# A nanobody against an Acinetobacter DUF1330 protein

The surface covered by the binder comprised a helical face and a neighboring stretch of strands and loop on a DUF1330 domain-containing protein from Acinetobacter. All structures and binding outcomes described here came from prediction, and none was measured.

Target sequence: MSAYWVAHVNIKNKEKFTEYMNLAFKIVDKYHGKILVCGGTSESLEGHQFQQHVIIEFENLHAARTCYFSQDYQQAKTVRENAAEVMVNLLESL

Starting nanobody sequence: QVQLVESGGGSVQAGGSLRLSCAASGSTQYVRVYGWFRQAPGKEREGVAALITARGSTYYADSVKGRFTVSLDNAKNTVYLQMNSLKPEDTALYYCAAALFLSKDLLNEDEYNYWGQGTQVTVSA

Here is the predicted structure of the unmutated complex.
Amino acid sequence: MSAYWVAHVNIKNKEKFTEYMNLAFKIVDKYHGKILVCGGTSESLEGHQFQQHVIIEFENLHAARTCYFSQDYQQAKTVRENAAEVMVNLLESL
Amino acid sequence: QVQLVESGGGSVQAGGSLRLSCAASGSTQYVRVYGWFRQAPGKEREGVAALITARGSTYYADSVKGRFTVSLDNAKNTVYLQMNSLKPEDTALYYCAAALFLSKDLLNEDEYNYWGQGTQVTVSA
């Protein structure tokens, strides 16, 4: 079963968030994530409003967890602290 | 990271044409918008043209509509700005920029994540 990293973002500091994204793109690639959604047209219909949304497909939940909890991702995560409001979920497919 | 290198600037007489190029390299698959901006001496930088990569939709400042055309060659990862019917008022340093996220105002420089170093365009009367 595939797994999905689903992120929602409100950017507060564009320079720091760009720095994070530069690191994050390389890390996701290293852990074989496939970015399906990032930065395209979105429409918030109800609930808490987020500006940006990201969906990354991984081979399975273990692979997604390995990426998220890796040392390099956790270091990159510190770059975006205080630069954005972020919600991240890992979801398993049917 | 995305790197942007502009070229094609130069001097031309009013009424002439120039084509600017912007070679993009690095993580270009994630770029949602390419933009062209310009800054004349003593003025603030202003948006000139933008192109949404997914659909090829283009947007222009009123001052250049009908004279300038932005385009993208995906095979070469190169963005072009064709500038026709040039006026002395078009004299400026021209920048290529790239954004990772779509926004409602594609001519707002604050929405762009990566910038080139600029290429000079000089239009003489």

Residues were numbered sequentially along each chain, without an antibody numbering scheme. At the start, the binder's CDR3 loop reached both parts of the site, while CDR1 touched the target's Phe25, Ile35, Cys38 and Gly39. Each trial mutated the binder and was compared with the baseline, the best design up to that point.

## Trial 1. Position 109

Glutamate 109, in CDR3 and without a steady target contact, was changed to proline. Binding was expected to stay about level with the baseline, which was kept. Pro109 only grazed the target's Lys14, suggesting that this peripheral position could lose its charge and accept a stiffer backbone.

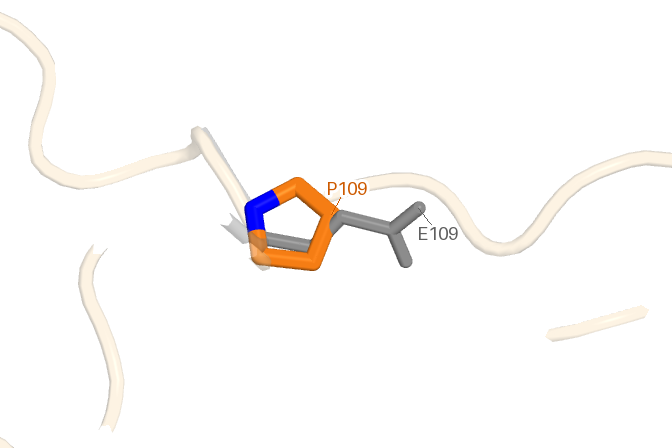
Glutamate 109 to proline, with no target residue near enough to draw; close-ups show the old side chain gray, the new one orange and target residues blue. Only one of the repeated predictions is pictured each time, with dashes for its possible hydrogen bonds; the description keeps to bonds found in a majority of the models.

## Trial 2. Position 30

Tyrosine 30 in CDR1, which rested against the target's Phe25 and Ile35, was changed to valine. Set against the baseline, the variant's predicted binding was inferior, and it was dropped. No reliable binding arrangement emerged. Valine is hydrophobic but short, and probably could not cover this greasy patch as the ring had.

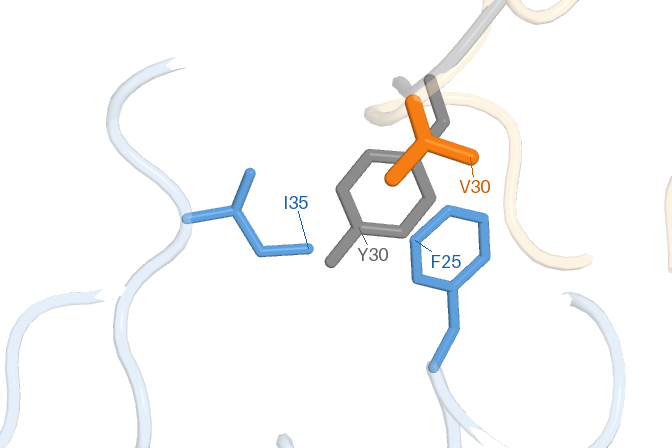
Tyrosine 30 to valine, beside the target's Phe25 and Ile35.

## Trial 3. Position 100

Leucine 100 in CDR3, nestled against the target's helical Met21 and Phe25, was changed to arginine. Predicted affinity fell sharply relative to the baseline, which stood. The variant could not be placed with confidence. A long, charged side chain was probably ill suited to such nonpolar neighbors.

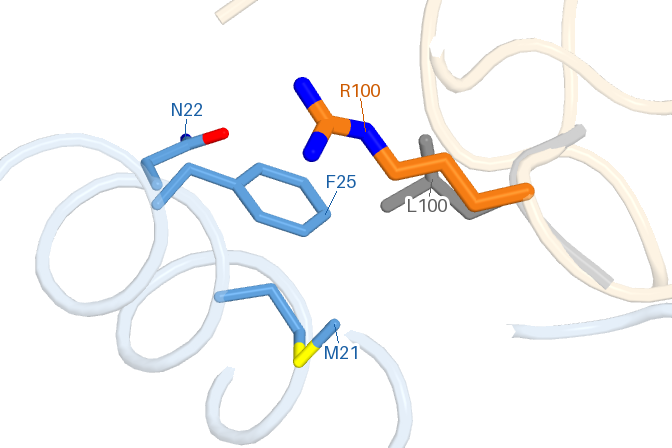
Leucine 100 to arginine, overlaid on the earlier pose near the target's Met21, Asn22 and Phe25.

## Trial 4. Position 113

Asparagine 113 in CDR3, hydrogen bonded to the target's Thr18, was changed to glutamine. The mutant showed diminished binding in the model and was set aside. Its placement was uncertain. Glutamine offers the same amide one carbon farther out, so the bond may have depended on reach.

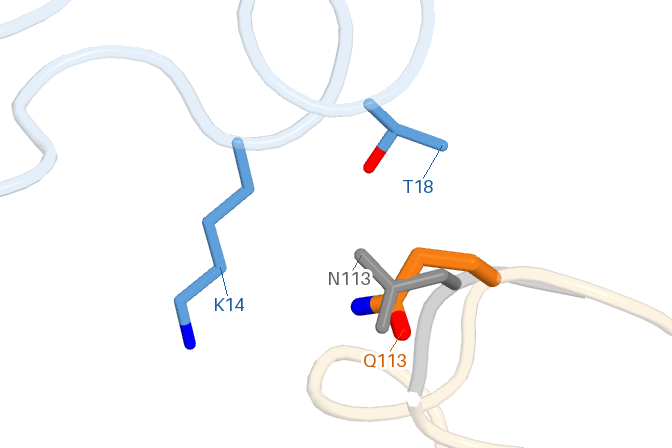
Asparagine 113 to glutamine, near the target's Lys14 and Thr18.

## Trial 5. Positions 101, 102 and 110

Three CDR3 mutations came together: phenylalanine 101 to arginine, leucine 102 to isoleucine and aspartate 110 to glutamate. Phe101 had touched the target's Ile11, Phe17, Gly39 and Gln52. Leu102 had paired backbones with target Gly39 and lain against Gly40 and Thr41, while Asp110 had a backbone hydrogen bond with target Lys14.

The computed result was a large loss, leaving the baseline unchanged. No convincing complex formed. Charge in the largely nonpolar pocket around position 101 was a plausible cause, but the mutations could not be judged separately.

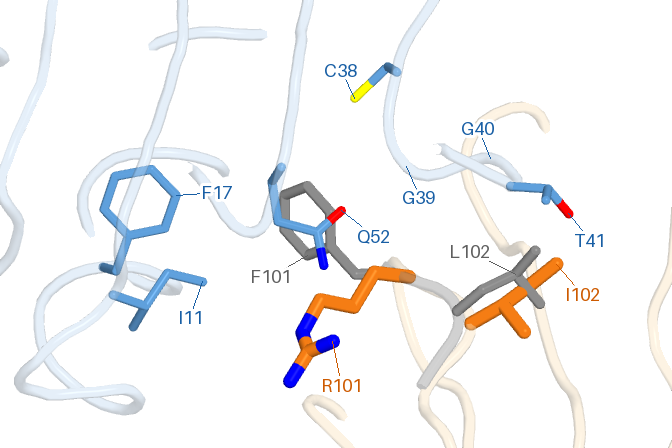
Phenylalanine 101 to arginine and leucine 102 to isoleucine, overlaid on the earlier pose near the target's Ile11, Phe17, Gly39 and Gln52.

## Trial 6. Position 102

Leucine 102, lying along the target's Gly39 to Thr41 loop, was changed to tryptophan. Modeling suggested that the binder gained affinity, and this became the baseline.

Trp102 lay against target Gly40 and paired with its backbone instead of Gly39's. The binder's Tyr30 left Ile35 and hydrogen bonded to Asp29, and its Phe101 reached Val54. Its Gln1 and Arg32 lost packing against Asn22 and Gly39, respectively. The benefit may have come from this reseating more than from the indole itself.

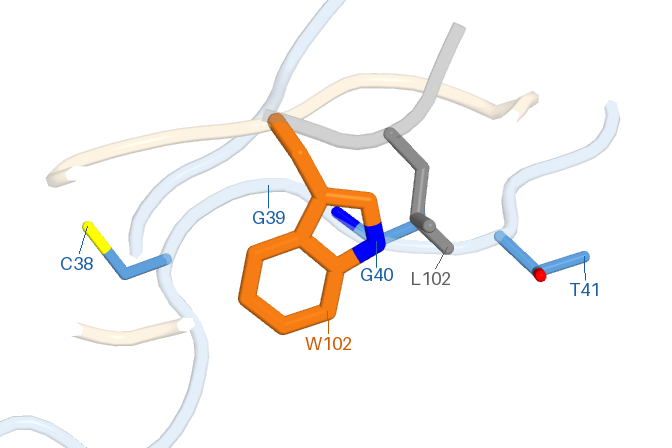
Leucine 102 to tryptophan, along the target's Cys38, Gly39, Gly40 and Thr41.

## Trial 7. Position 103

Serine 103 in CDR3, which sat against the target's Gln52, was changed to lysine. Binding was expected to drop steeply, so the baseline remained. The prediction settled on no dependable pose. There may have been too little room beside the target strand for a long, charged side chain.

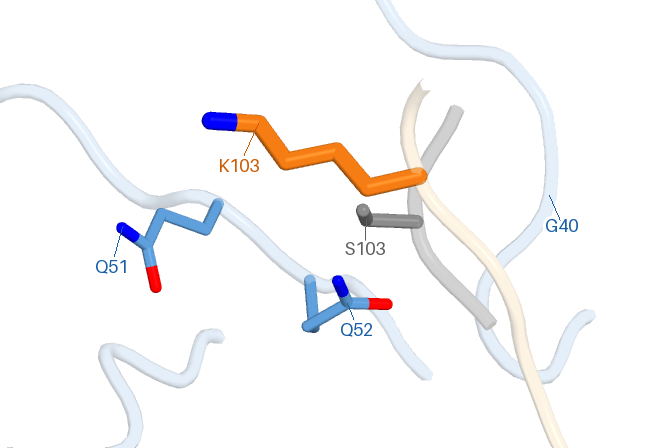
Serine 103 to lysine, near the target's Gly40, Gln51 and Gln52.

## Trial 8. Positions 102, 103 and 110

This trial combined tryptophan 102 to asparagine, serine 103 to leucine and aspartate 110 to glutamate. The old residues had contacted the target's Gly40, Gln52 and Lys14, respectively. Predicted binding was far inferior to the baseline's, and the variant was discarded. Its position on the target was unresolved. Lost nonpolar surface at 102 or crowding at 103 could have contributed, and Glu110 had again not been tested alone.

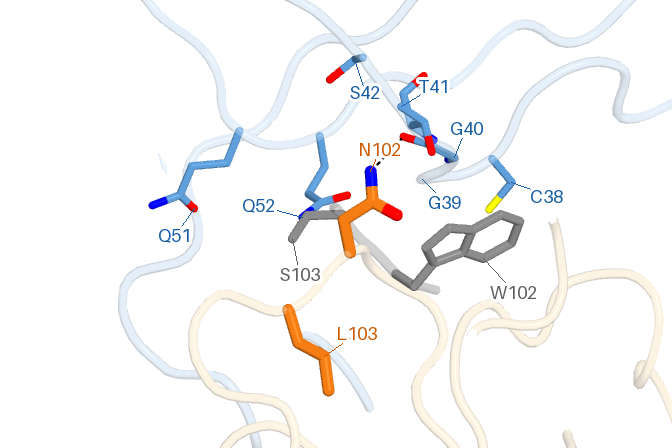
Tryptophan 102 to asparagine and serine 103 to leucine, near the target's Gly40 and Gln52.

## Trial 9. Positions 32, 110 and 113

The mutations were arginine 32 to alanine, aspartate 110 to serine and asparagine 113 to glycine. Arg32, in CDR1, had brushed the target's Phe25, Ile35 and Cys38, while Asp110 and Asn113 had hydrogen bonded to its Lys14 and Thr18. Modeled affinity decreased greatly, and the baseline was retained. No trustworthy pose resulted. Glycine removed the amide suited to bonding with Thr18, though any of the three truncations might have mattered.

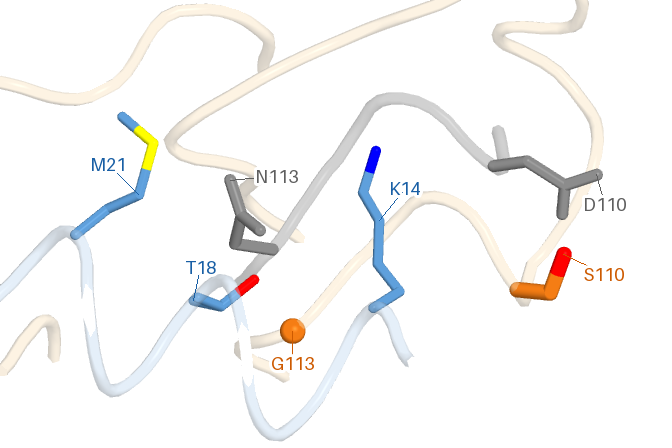
Asparagine 113 to glycine and aspartate 110 to serine, near the target's Lys14, Thr18 and Met21.

## Trial 10. Position 100

Leucine 100, still against the target's Met21 and Phe25, was changed to glycine. The mutant's predicted binding was greatly diminished, and it was not kept. It had no well-defined placement. Glycine presumably left the patch uncovered and loosened the loop. Together with the arginine result, this suggested a need for nonpolar bulk.

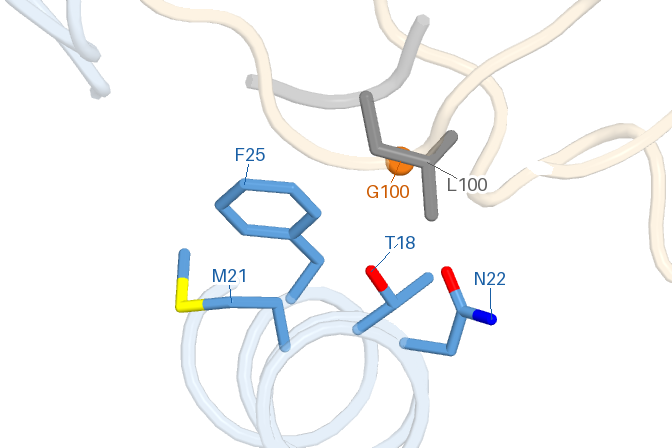
Leucine 100 to glycine, facing the target's Met21 and Phe25.

## Trial 11. Positions 32, 102 and 104

Here the mutations were arginine 32 to glutamine, tryptophan 102 to leucine and lysine 104 to serine. Arg32 had lightly touched the target's Phe25, Ile35 and Cys38, Trp102 had paired with its Gly40, and Lys104, in CDR3, had skimmed its Ser42. The computed outcome was a loss, so the baseline held.

The binder shifted. Gln32 hydrogen bonded to the target's Cys38 backbone, Leu102 paired with Gly39 again, and Ser104 made no lasting contact. The binder's Tyr30 traded Asp29 for Ile35, and its Phe101 traded Val54 for Phe17. This return toward the starting arrangement may have explained the loss, without singling out one mutation.

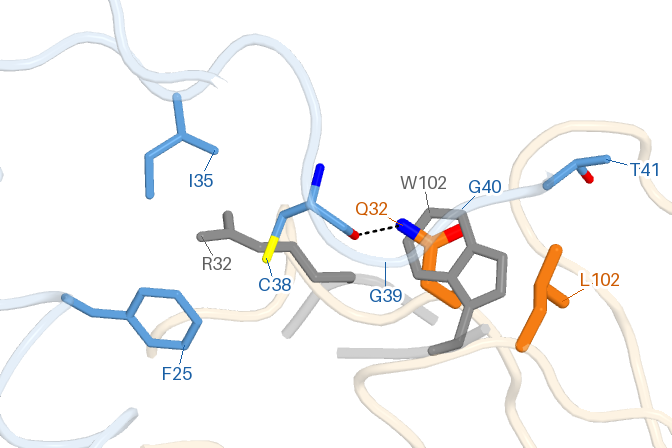
Tryptophan 102 to leucine and arginine 32 to glutamine, near the target's Cys38, Gly39 and Gly40.

## Trial 12. Position 101

Phenylalanine 101, surrounded by the target's Met21, Cys38, Gly39, Gln52 and Val54, was changed to methionine. Modeling indicated a gain in affinity, and Met101 joined the baseline. It exchanged target Val54 for Phe17 and kept the other neighbors. A flexible, nonpolar chain may have fitted the pocket better than a rigid ring.

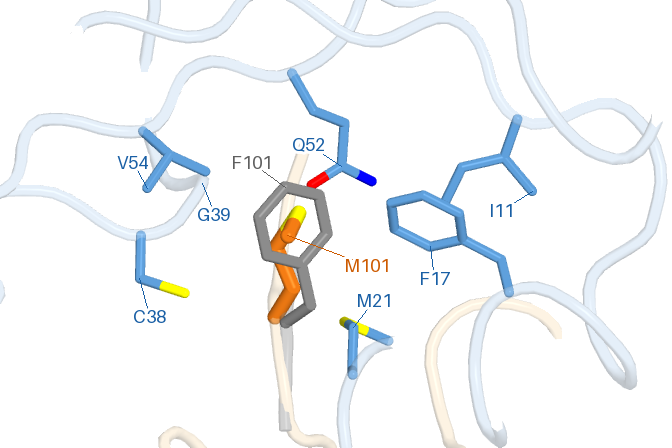
Phenylalanine 101 to methionine, among the target's Phe17, Met21, Cys38, Gln52 and Val54.

## Trial 13. Position 32

Arginine 32, now leaning on the target's Cys38, was changed to glycine. Binding was expected to decrease, and arginine stayed. Gly32 had no stable contact. The long arginine side chain had probably supplied useful packing or supported the binder's loops.

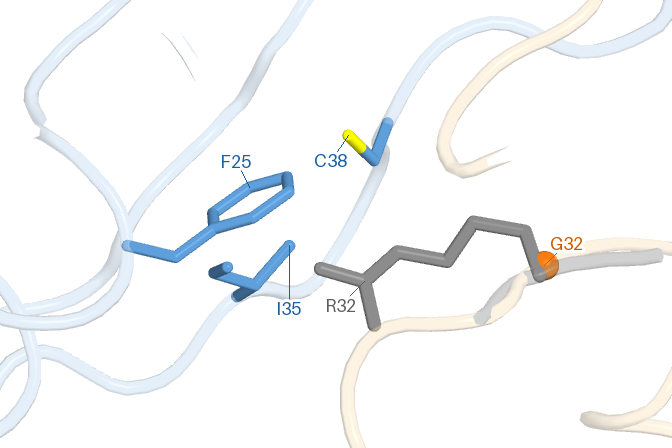
Arginine 32 to glycine, near the target's Phe25, Ile35 and Cys38.

## Trial 14. Position 57

Serine 57 in CDR2, with no persistent target contact, was changed to threonine. Predicted binding was practically indistinguishable from that of the baseline, which was kept. Thr57 also stayed clear of the target, as might suit a neutral change.

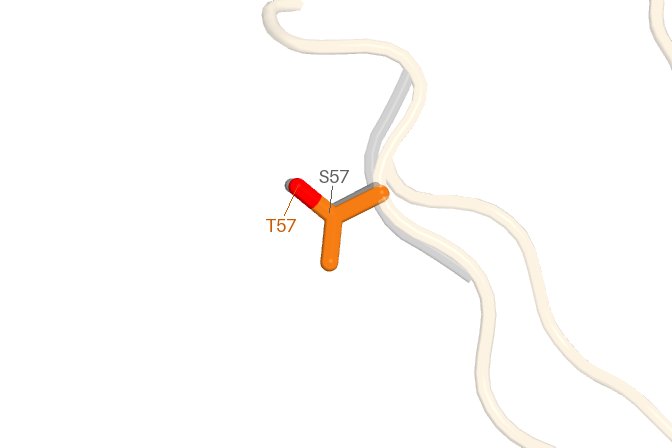
Serine 57 to threonine, with no target residue close enough to draw.

## Trial 15. Positions 57, 102 and 103

Serine 57 to threonine was combined with tryptophan 102 to leucine and serine 103 to threonine. Ser57 had been away from the interface, Trp102 against the target's Gly40, and Ser103 against its Gln52. Predicted affinity increased, and all three mutations entered the baseline.

Leu102 now paired with the backbones of target Cys38 and Gly40, and Thr103 just touched Gly40. The binder's Lys104 gained hydrogen bonds to Ser42 and the Gln51 backbone, and its Tyr114 met Thr18, although its Arg32 slipped off Cys38. Thr57 still made no contact and had been neutral alone, so the changes at 102 and 103 were the likelier source. Tryptophan was evidently dispensable in this setting.

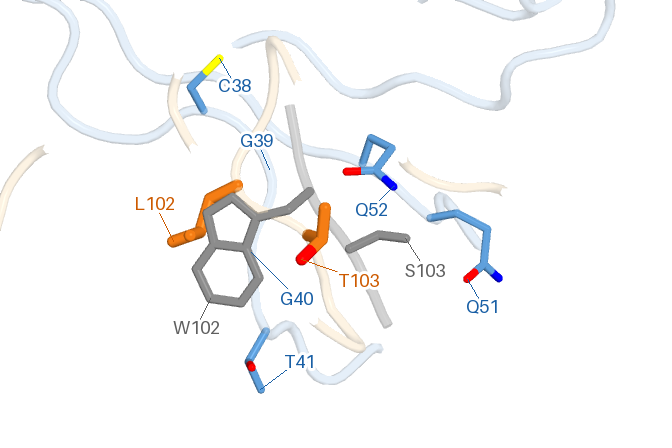
Tryptophan 102 to leucine and serine 103 to threonine, near the target's Cys38, Gly40 and Gln52.

## Trial 16. Position 106

Leucine 106, a CDR3 residue without a steady target contact, was changed to glutamine. The mutant showed enhanced binding in the model and became the baseline. Gln106 remained off the target, but the binder's Lys104 gained a hydrogen bond to the target's Gly40 backbone. An indirect effect on loop shape was possible, although the contacts did not reveal how.

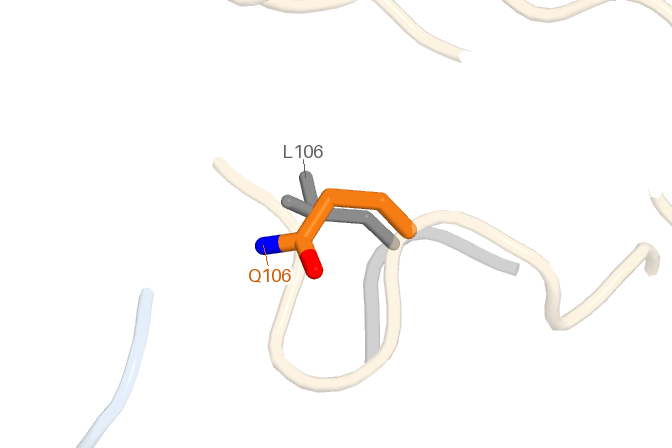
Leucine 106 to glutamine, with no target residue within drawing range.

## Trial 17. Position 100

Leucine 100, on the target's Met21 and Phe25, was changed to glutamine. The computed result was a loss relative to the baseline, and leucine stayed. Gln100 kept target Phe25 and hydrogen bonded to Asn22 but lost Met21, while the binder's Asn113 stopped packing against Thr18. The new bond apparently did not repay the lost packing. Glutamine cost less than arginine or glycine had on earlier baselines, perhaps because it was uncharged and close to leucine in size.

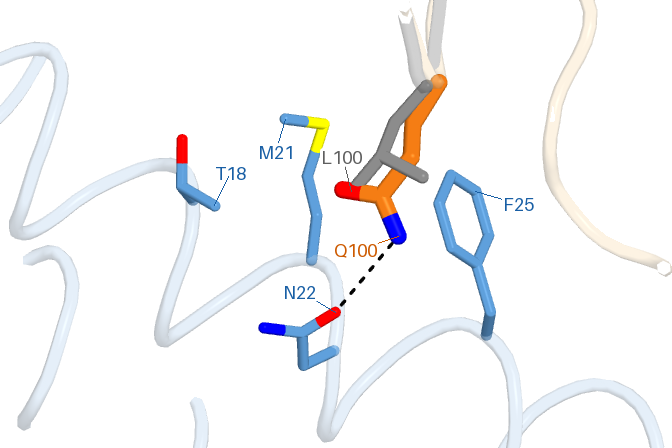
Leucine 100 to glutamine, near the target's Thr18, Met21, Asn22 and Phe25.

## The final design and what the target favored

The best design came from trial 16. It had a confidently modeled interface and was predicted to bind far better than the start. It carried Thr57, Met101, Thr103 and Gln106, with position 102 back to leucine.

Final sequence: QVQLVESGGGSVQAGGSLRLSCAASGSTQYVRVYGWFRQAPGKEREGVAALITARGTTYYADSVKGRFTVSLDNAKNTVYLQMNSLKPEDTALYYCAAALMLTKDQLNEDEYNYWGQGTQVTVSA

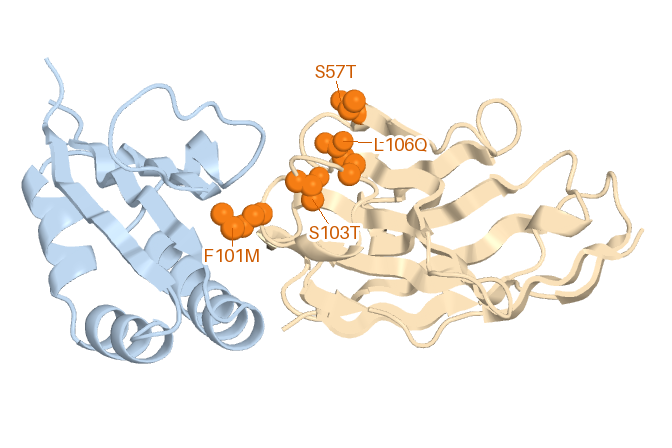
The final complex, with the target pale blue, the binder pale orange and side chains that differ from the start as orange spheres.

The predictions favored a nonpolar center: binder Leu100 on the target's Met21 and Phe25, and flexible Met101 between the helix and the target's Cys38, Gly39 and Gln52. Beside it, they favored a hydrophobic residue at 102 pairing backbones with the target, a small one at 103, and Lys104 bonding to the backbones of target Gly40 and Gln51. Away from the target, glutamine was preferred to leucine at 106.

At the edges, the favored design placed binder Tyr30 against Phe25, Lys26 and Asp29, and Arg32 against Cys38. Its Asn113 hydrogen bonded to target Thr18, its Tyr114 to Asn22, and the backbones of its Asp110 and Tyr112 to Lys14. The predictions argued against polar residues or glycine at 100, lysine at 103, shrinking 30 or 32, and lengthening 113. Charge at 101 was also suspect, though it was tried only alongside other mutations.